# Fitting a minibinder to a Rhizobium AraC-type domain

A tyrosine, with a broad ring for packing and a hydroxyl for hydrogen bonding, sat on a helix beside the strands of the target, an AraC-type arabinose-binding/dimerisation domain-containing protein from Rhizobium.

Target sequence: MFGPMREYLRIPIRVEVVRADEIISASGERWDSVPHWAVECYGHGQMVVAETGVTLFNGSEALRAQPGDFVVRDHKGAFSVYDQTAFDQSFMPAHSAEVYKLHAA

Starting minibinder, 70 residues: SLAGIDLSDVTPEAAERLVRRVIRENGFDPGEFSPAIIAARARRISTPEGLRRYLEALKVHLELEREANQ

The predicted pose of the binder on its target:
């Protein structure tokens, strides 16, 4: 059974990503190696960093990122956490899309 | 649990004592925590409200740690 086209692709939206491992490593001395929003969350008391993981807050909800997990900040400023598999299935590097675009020209 | 704590004068030493206190009150040994948790708090949080938020966040973090270790 065949009707009008019903399949669409969602317009891709850029997100900011940092690995929990990078936040954990930065908490010693290298905060300039992580996104500024992560530094702000930490400085405002909205993030706890330990060797076993990072806990951060979306309002009243706590999100836990273990080493190996990815913290994602969307265009609206909302946070989410993905393990490696979920991250690989959900995101691609933005520069990969730019490389493809250059080859198509 | 943090109600009634006087946070009007935040110094690194006072904040460190409060962080260690919250860790103990939640069933952990502060000696098992890295200096990064304690030292980073001292470097970044200079206001009573910021410290209060951090101590509440730390309490939740410790609750999640306890649940993960179950």
């Amino acid at each position: 059974m065949f009707g009008p086209m019903r399949e669409y692709l969602r317009i891709p939206i850029r997100v900011e990503v940092v690995r929990a491992d990078e936040i954990i490593s930065a908490s010693g001395e290298r905060w300039d190696s992580v996104p500024h929003w992560a530094v702000e969350c930490y400085g405002h008391g909205q993030m706890v960093v330990a060797e076993t993981g990072v806990t951060l807050f979306n309002g009243s909800e706590a999100l836990r990122a273990q080493p190996g997990d990815f913290v994602v900040r969307d265009h609206k400023g909302a946070f989410s956490v993905y393990d490696q598999t979920a991250f690989d299935q959900s995101f691609m590097p933005a520069h990969s899309a730019e490389v493809y675009k250059l080859h198509a020209a | 649990s943090l109600a009634g704590i006087d946070l009007s004068d935040v110094t690194p030493e006072a904040a460190e004592r409060l962080v260690r206190r919250v860790i103990r009150e939640n069933g952990f040994d502060p000696g098992e925590f890295s200096p990064a948790i304690i030292a980073a708090r001292a470097r970044r949080i200079s206001t009573p409200e910021g410290l209060r938020r951090y101590l509440e966040a730390l309490k939740v973090h410790l609750e999640l740690e306890r649940e993960a270790n179950q």

All structures here were computed, so read every effect on binding as a prediction rather than a measurement. Each trial edited the incumbent, the best design up to that point. Target residues are always labelled as such, and all others belong to the binder.

## Helices 2 and 3 of the binder

Trial 1 combined R41Y in helix 2 with H61K in helix 3. The starting design could not be placed reliably on the target, so neither old residue had known partners. The predicted verdict was destabilizing for binding. The variant had no dependable placement either, leaving no contacts to explain the result.

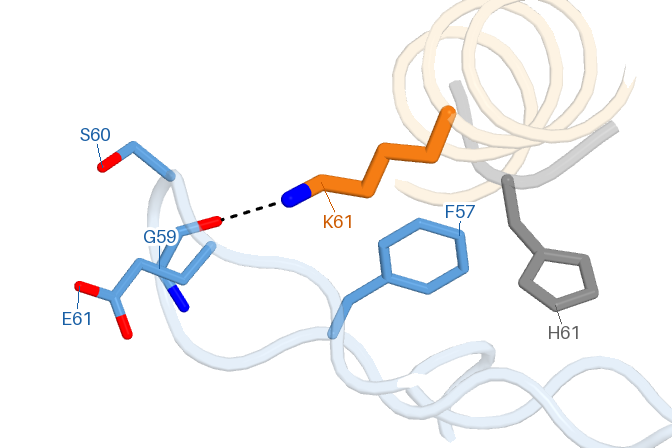
H61K near target F57, G59, S60 and E61, with the old binder laid onto the new pose, the old side chain gray, the new one orange and target residues blue. Throughout, dashed lines are the polar contacts of just the one model drawn; the description keeps to bonds found in a majority of the models.

Trial 2 made A57N in helix 3, replacing an alanine whose partners were likewise unknown. It seemed that this edit left predicted affinity far higher, and the variant became the incumbent. N57 hydrogen-bonded to the backbone of target G45 and rested against target F57. A glycine leaves its backbone accessible, and an amide can bond there as a methyl group cannot, which probably helped fix the binder in place.

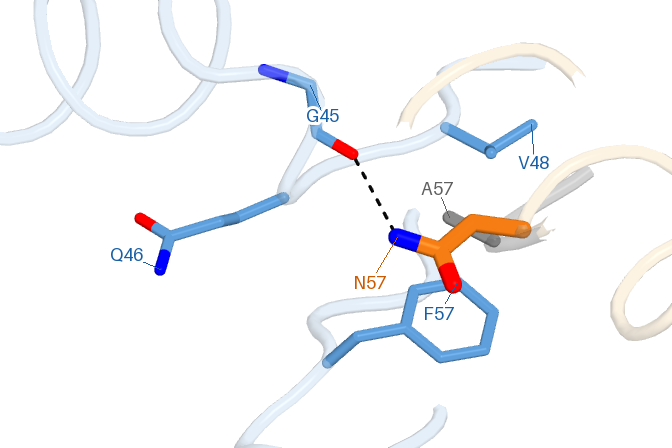
A57N with target G45, Q46, V48 and F57.

Trial 3 joined A39H in helix 2, I45W in the following loop and L58V in helix 3. A39 had no lasting partner, I45 lay against target Y42, and L58 against target V48. In the model, the variant looked like neither a better nor a worse binder than the incumbent, and it was not kept.

H39 grazed target Y42, W45 met target G45, and V58 still reached target V48. The binder shifted, gaining contacts through A36 and I37 while losing others through R41 and R44. These changes may have cancelled out.

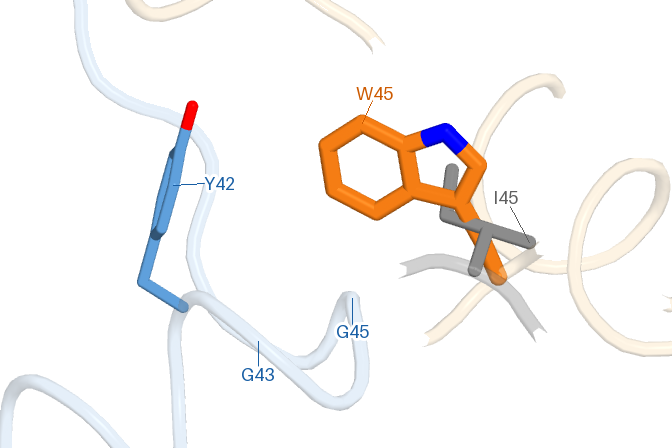
I45W with target Y42, G43 and G45, the old binder laid onto the new pose.

Trial 4 made A40Y in helix 2, where alanine had brushed target S27, G28 and Y42. The computed effect on binding was negative. The new tyrosine found no stable partner, and the hydrogen bond from the backbone of R41 to target Y42 disappeared. A small side chain probably let this part of the helix approach more closely.

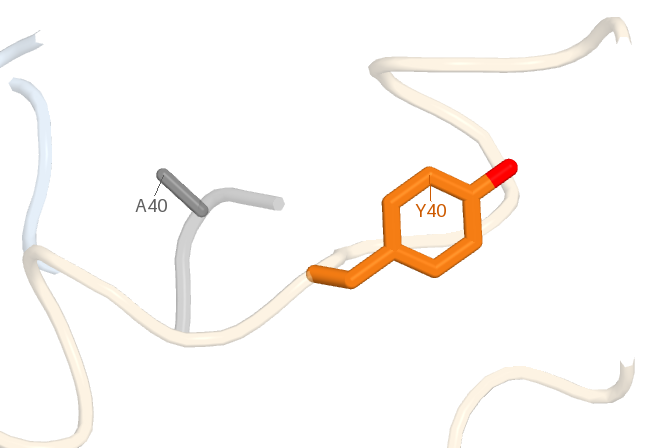
A40Y, with the old binder laid onto the new pose and no target residue near enough to draw.

Trial 5 made E65D in helix 3. The glutamate had formed a hydrogen bond with target T52 and a salt bridge with target R64. With this edit present, the binder's hold was expected to loosen greatly. D65 kept the salt bridge but lost the hydrogen bond, and L58 left target V48, although F33, I38 and R41 gained contacts. Aspartate carries the same charge on a chain one carbon shorter, so reach apparently mattered here.

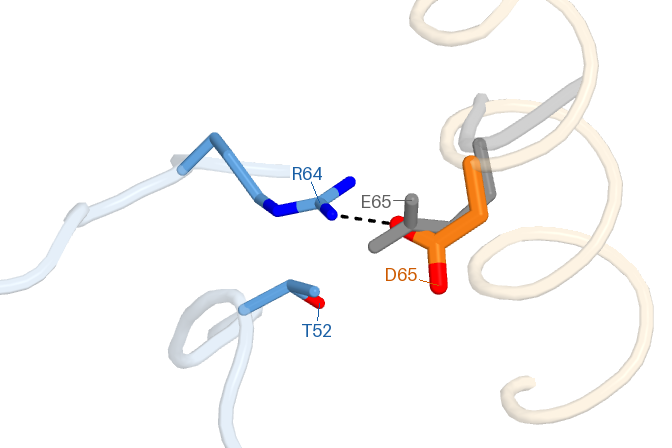
E65D with target T52 and R64.

Trial 6 made R44M in helix 2, where arginine had leaned on target W31 and Y42. The edit weakened modelled binding. Methionine retained only target W31, while F33 picked up target E51 and L58 lost target V48. Giving up the contact with the target tyrosine was a plausible cost.

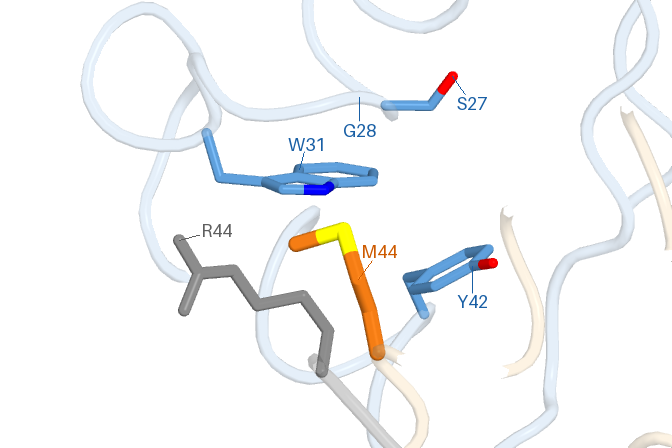
R44M with target S27, G28, W31 and Y42.

## The loop before helix 2

Trial 7 brought together S34N in the loop with P35T and I37E in helix 2. Of the old residues, only I37 had met the target, lightly, at target Y42 and V49. The computed verdict was strongly destabilizing for binding, and the variant could no longer be positioned with confidence. A charge near a nonpolar patch, or the loss of a proline at the start of the helix, might have been responsible, but no edit was isolated.

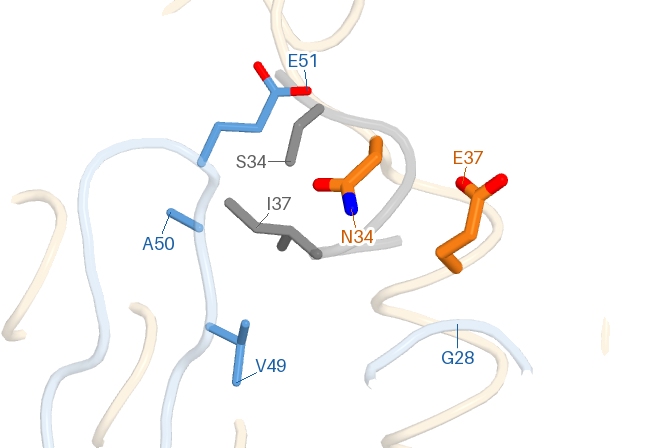
I37E and S34N with target G28, V49, A50 and E51, the variant laid onto the earlier design's pose.

Trial 8 paired S34H with H61M. S34 had no regular partner, whereas H61 had packed against target V48 and hydrogen-bonded to target T55. The pair appeared to leave predicted affinity lower. H34 skimmed target E51, and M61 lay against target V48 and T55 without the hydrogen bond. Losing that polar link may have hurt, though the loop edit could also have contributed.

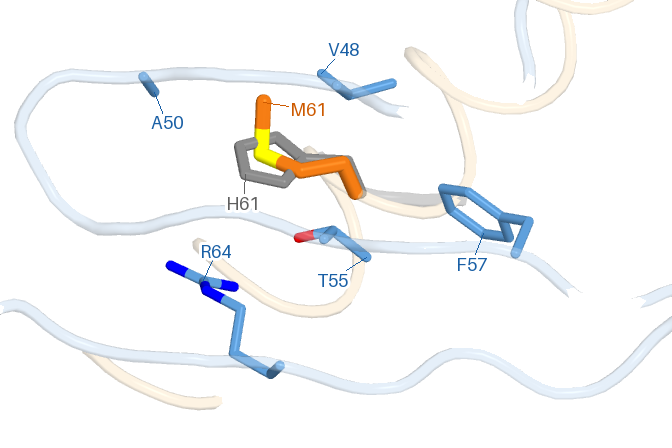
H61M with target V48, A50, T55, F57 and R64.

Trial 9 changed the same unengaged serine alone, with S34R. As modelled, the variant looked like a far worse binder than the incumbent. R34 packed against target E51 and formed a salt bridge with it, while L58 lost target V48. The contacts did not explain so large a drop. In general, an exposed salt bridge may not repay the cost of shedding water and immobilizing a long side chain.

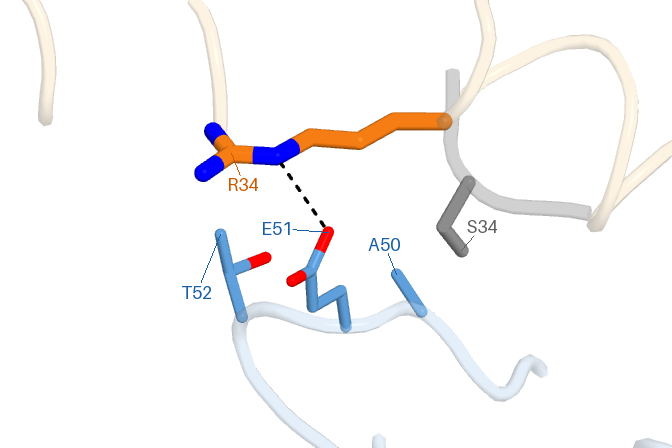
S34R with target A50, E51 and T52.

Trial 10 combined S34F with L64F in helix 3. The serine had no steady partner, and the leucine had rested on target R64. The predicted effect on binding was negative. F34 met target E51 and F64 spread across target T55, A62 and R64, while L58 again lost target V48. Every replacement of S34 so far had been larger and had come in a poorer variant, suggesting a preference for a small residue.

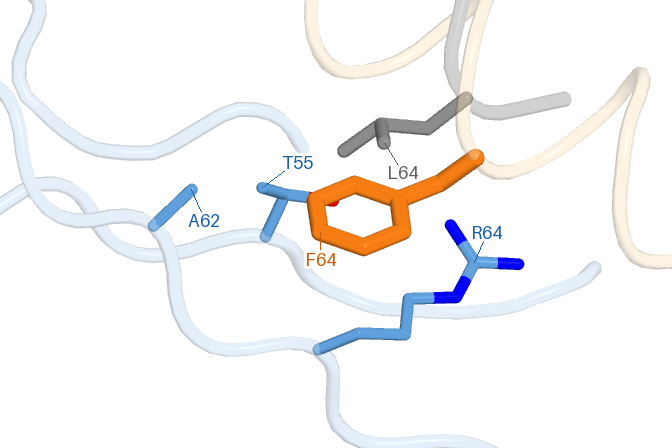
L64F with target T55, A62 and R64.

## Around target Y42 and G45

Trial 11 made R41Q in helix 2 and Y54F in helix 3, on an incumbent still carrying only A57N. The backbone of R41 had hydrogen-bonded to target Y42, and Y54 had touched target Y42, G45 and V48. Provided both edits were present, the binder's hold was predicted to tighten, and both were carried forward.

Q41 packed against target Y42 and hydrogen-bonded to the backbones of target Y42, M47 and V49, while F54 kept target G45 and V48. I37, I38 and R53 gained packing, whereas R44 lost target W31 and L58 lost target V48, so that last contact was evidently dispensable. An amide can both donate and accept backbone hydrogen bonds, and a ring without a hydroxyl suits a nonpolar patch. Either edit could have supplied the gain.

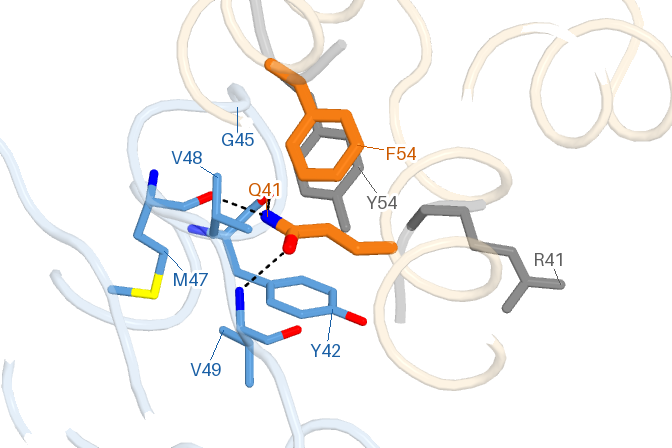
R41Q and Y54F with target Y42, G45, M47, V48 and V49.

Trial 12 made R44P, replacing an arginine that now lay against target Y42 alone. The edit sharply weakened predicted binding. Proline kept that contact, but Q41 lost its bonds to the backbones of target Y42 and M47, and I37 left target V49. Lacking a backbone amide hydrogen, proline probably distorted helix 2 and displaced its neighbours.

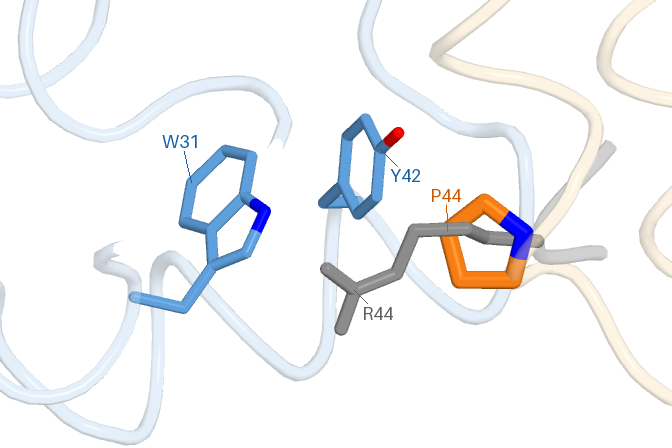
R44P with target W31 and Y42.

Trial 13 coupled R44A with A68L in helix 3. R44 had touched target Y42, and A68 had no consistent partner. The modelled verdict was neutral for binding, so the incumbent stayed. A44 only just reached target Y42, and L68 settled against target R64. Either the long arginine was unnecessary or the leucine made up for its loss.

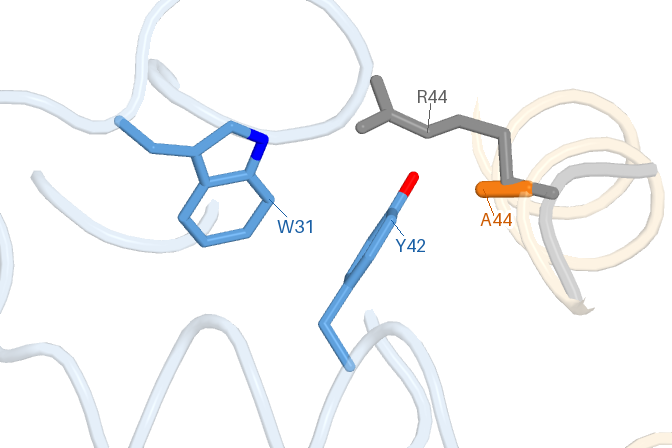
R44A with target W31 and Y42.

Trial 14 combined S34Y, Q41A and L64K. S34 had grazed target E51, and L64 had grazed target T55, A62 and R64. Q41 had packed against target Y42 and bonded to the backbones of target Y42, M47 and V49. These edits seemed to leave computed affinity far lower, and no trustworthy pose remained. Removing the glutamine amide was a plausible cause, but so were a bulky residue at position 34 and a positive charge near target R64.

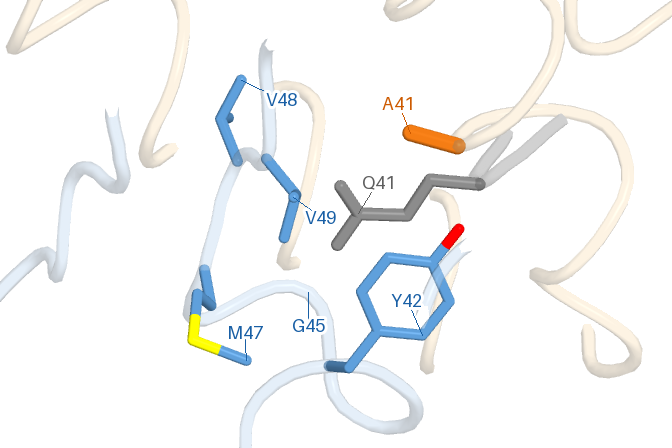
Q41A with target Y42, G45, M47, V48 and V49.

## From target H44 to target E51

Trial 15 made E32G in the loop, R44A in helix 2 and G50I in helix 3. E32 had no persistent contact, R44 lay against target Y42, and G50 faintly touched target H44 and G45. In the prediction, the variant looked like a better binder than the incumbent, and all three edits were kept.

G32 formed a backbone-to-backbone hydrogen bond with target E51, A44 packed against target Y42, and I50 against target H44. F33 gained target V48 and A50, and A40 gained target G28. In exchange, I37 lost target V49, I38 lost target A50, and Q41 lost its bond to the backbone of target Y42. Glycine may have let the loop bend toward the target while isoleucine filled a gap, but no single edit could be credited.

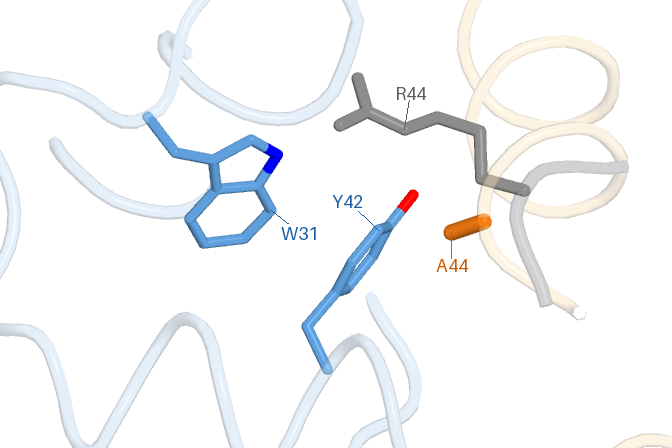
R44A with target W31 and Y42.

Trial 16 made Q41M. In this incumbent, glutamine packed against target Y42 and hydrogen-bonded to it through the binder's own backbone. The expected effect on binding was strongly negative. M41 preserved the bond but not the packing, and G32, F33 and A40 lost their respective contacts with target E51, V48 and G28. Since methionine is similar in size, the polar amide probably helped seat both helix and loop.

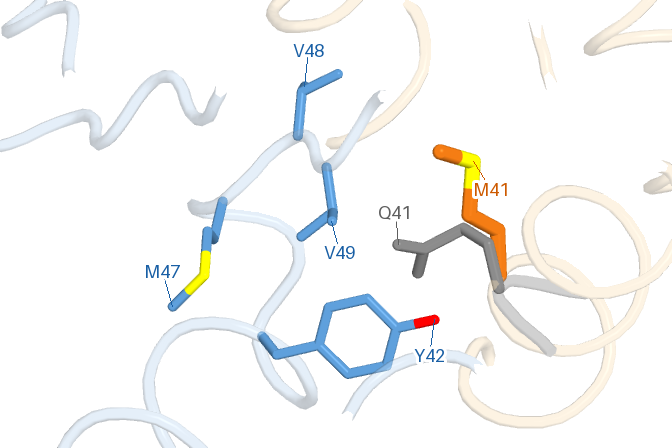
Q41M with target Y42, M47, V48 and V49.

Trial 17 paired G32S with N57R. G32 had bonded to the backbone of target E51, while N57 had bonded to the backbone of target G45 and touched target F57. With both edits present, the hold was predicted to loosen greatly.

R57 reproduced the asparagine's contacts, but S32 had no stable partner. F33 lost target V48, A40 lost target G28 and R53 lost target G45, despite gains at S34, I37 and Q41. The loop may have needed glycine's flexibility, though the bulk of arginine could also have disturbed the fit.

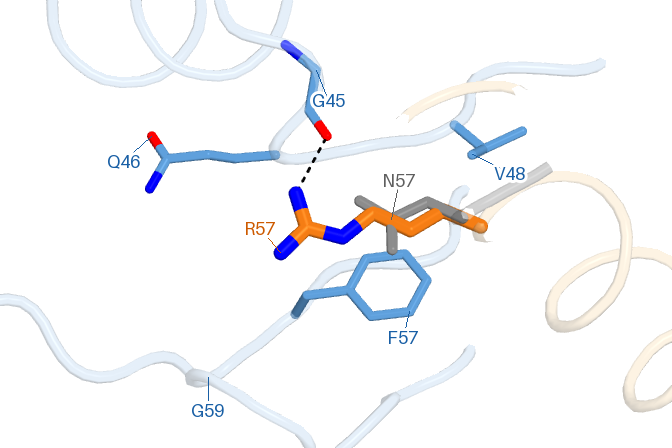
N57R with target G45, Q46, V48, F57 and G59.

## The whole interface

The best design came from trial 15 and carried E32G, R41Q, R44A, G50I, Y54F and A57N. It was predicted to bind far better than the start, with a confidently modelled interface.

Final sequence: SLAGIDLSDVTPEAAERLVRRVIRENGFDPGGFSPAIIAAQARAISTPEILRRFLENLKVHLELEREANQ

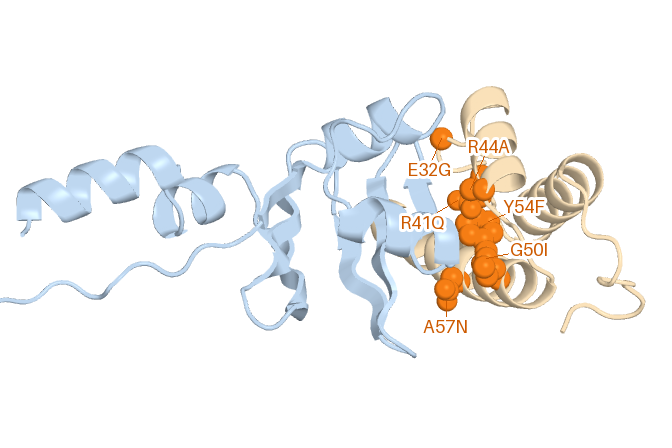
The final complex, with the target pale blue, the binder pale orange and side chains that differ from the start as orange spheres.

Along helix 3, the predictions favored polar side chains of suitable length: asparagine at 57 for the backbone of target G45, and glutamate at 65 to reach both target T52 and R64. Single edits supported both choices. Grouped edits gave weaker support to histidine at 61 for target T55, isoleucine at 50 against target H44, and phenylalanine at 54 over target G45 and V48.

Around target Y42, the predictions favored glutamine at 41 and a small residue at 40, and they tolerated alanine at 44. Near target E51, they leaned toward glycine at 32 and serine at 34, both hydrogen-bonded to it in the final model, with nonpolar F33 and I37 packing alongside. They disfavored proline or methionine at 44, methionine at 41, bulk at 34 or 40, and a shorter acid at 65, even when such an edit brought new contacts.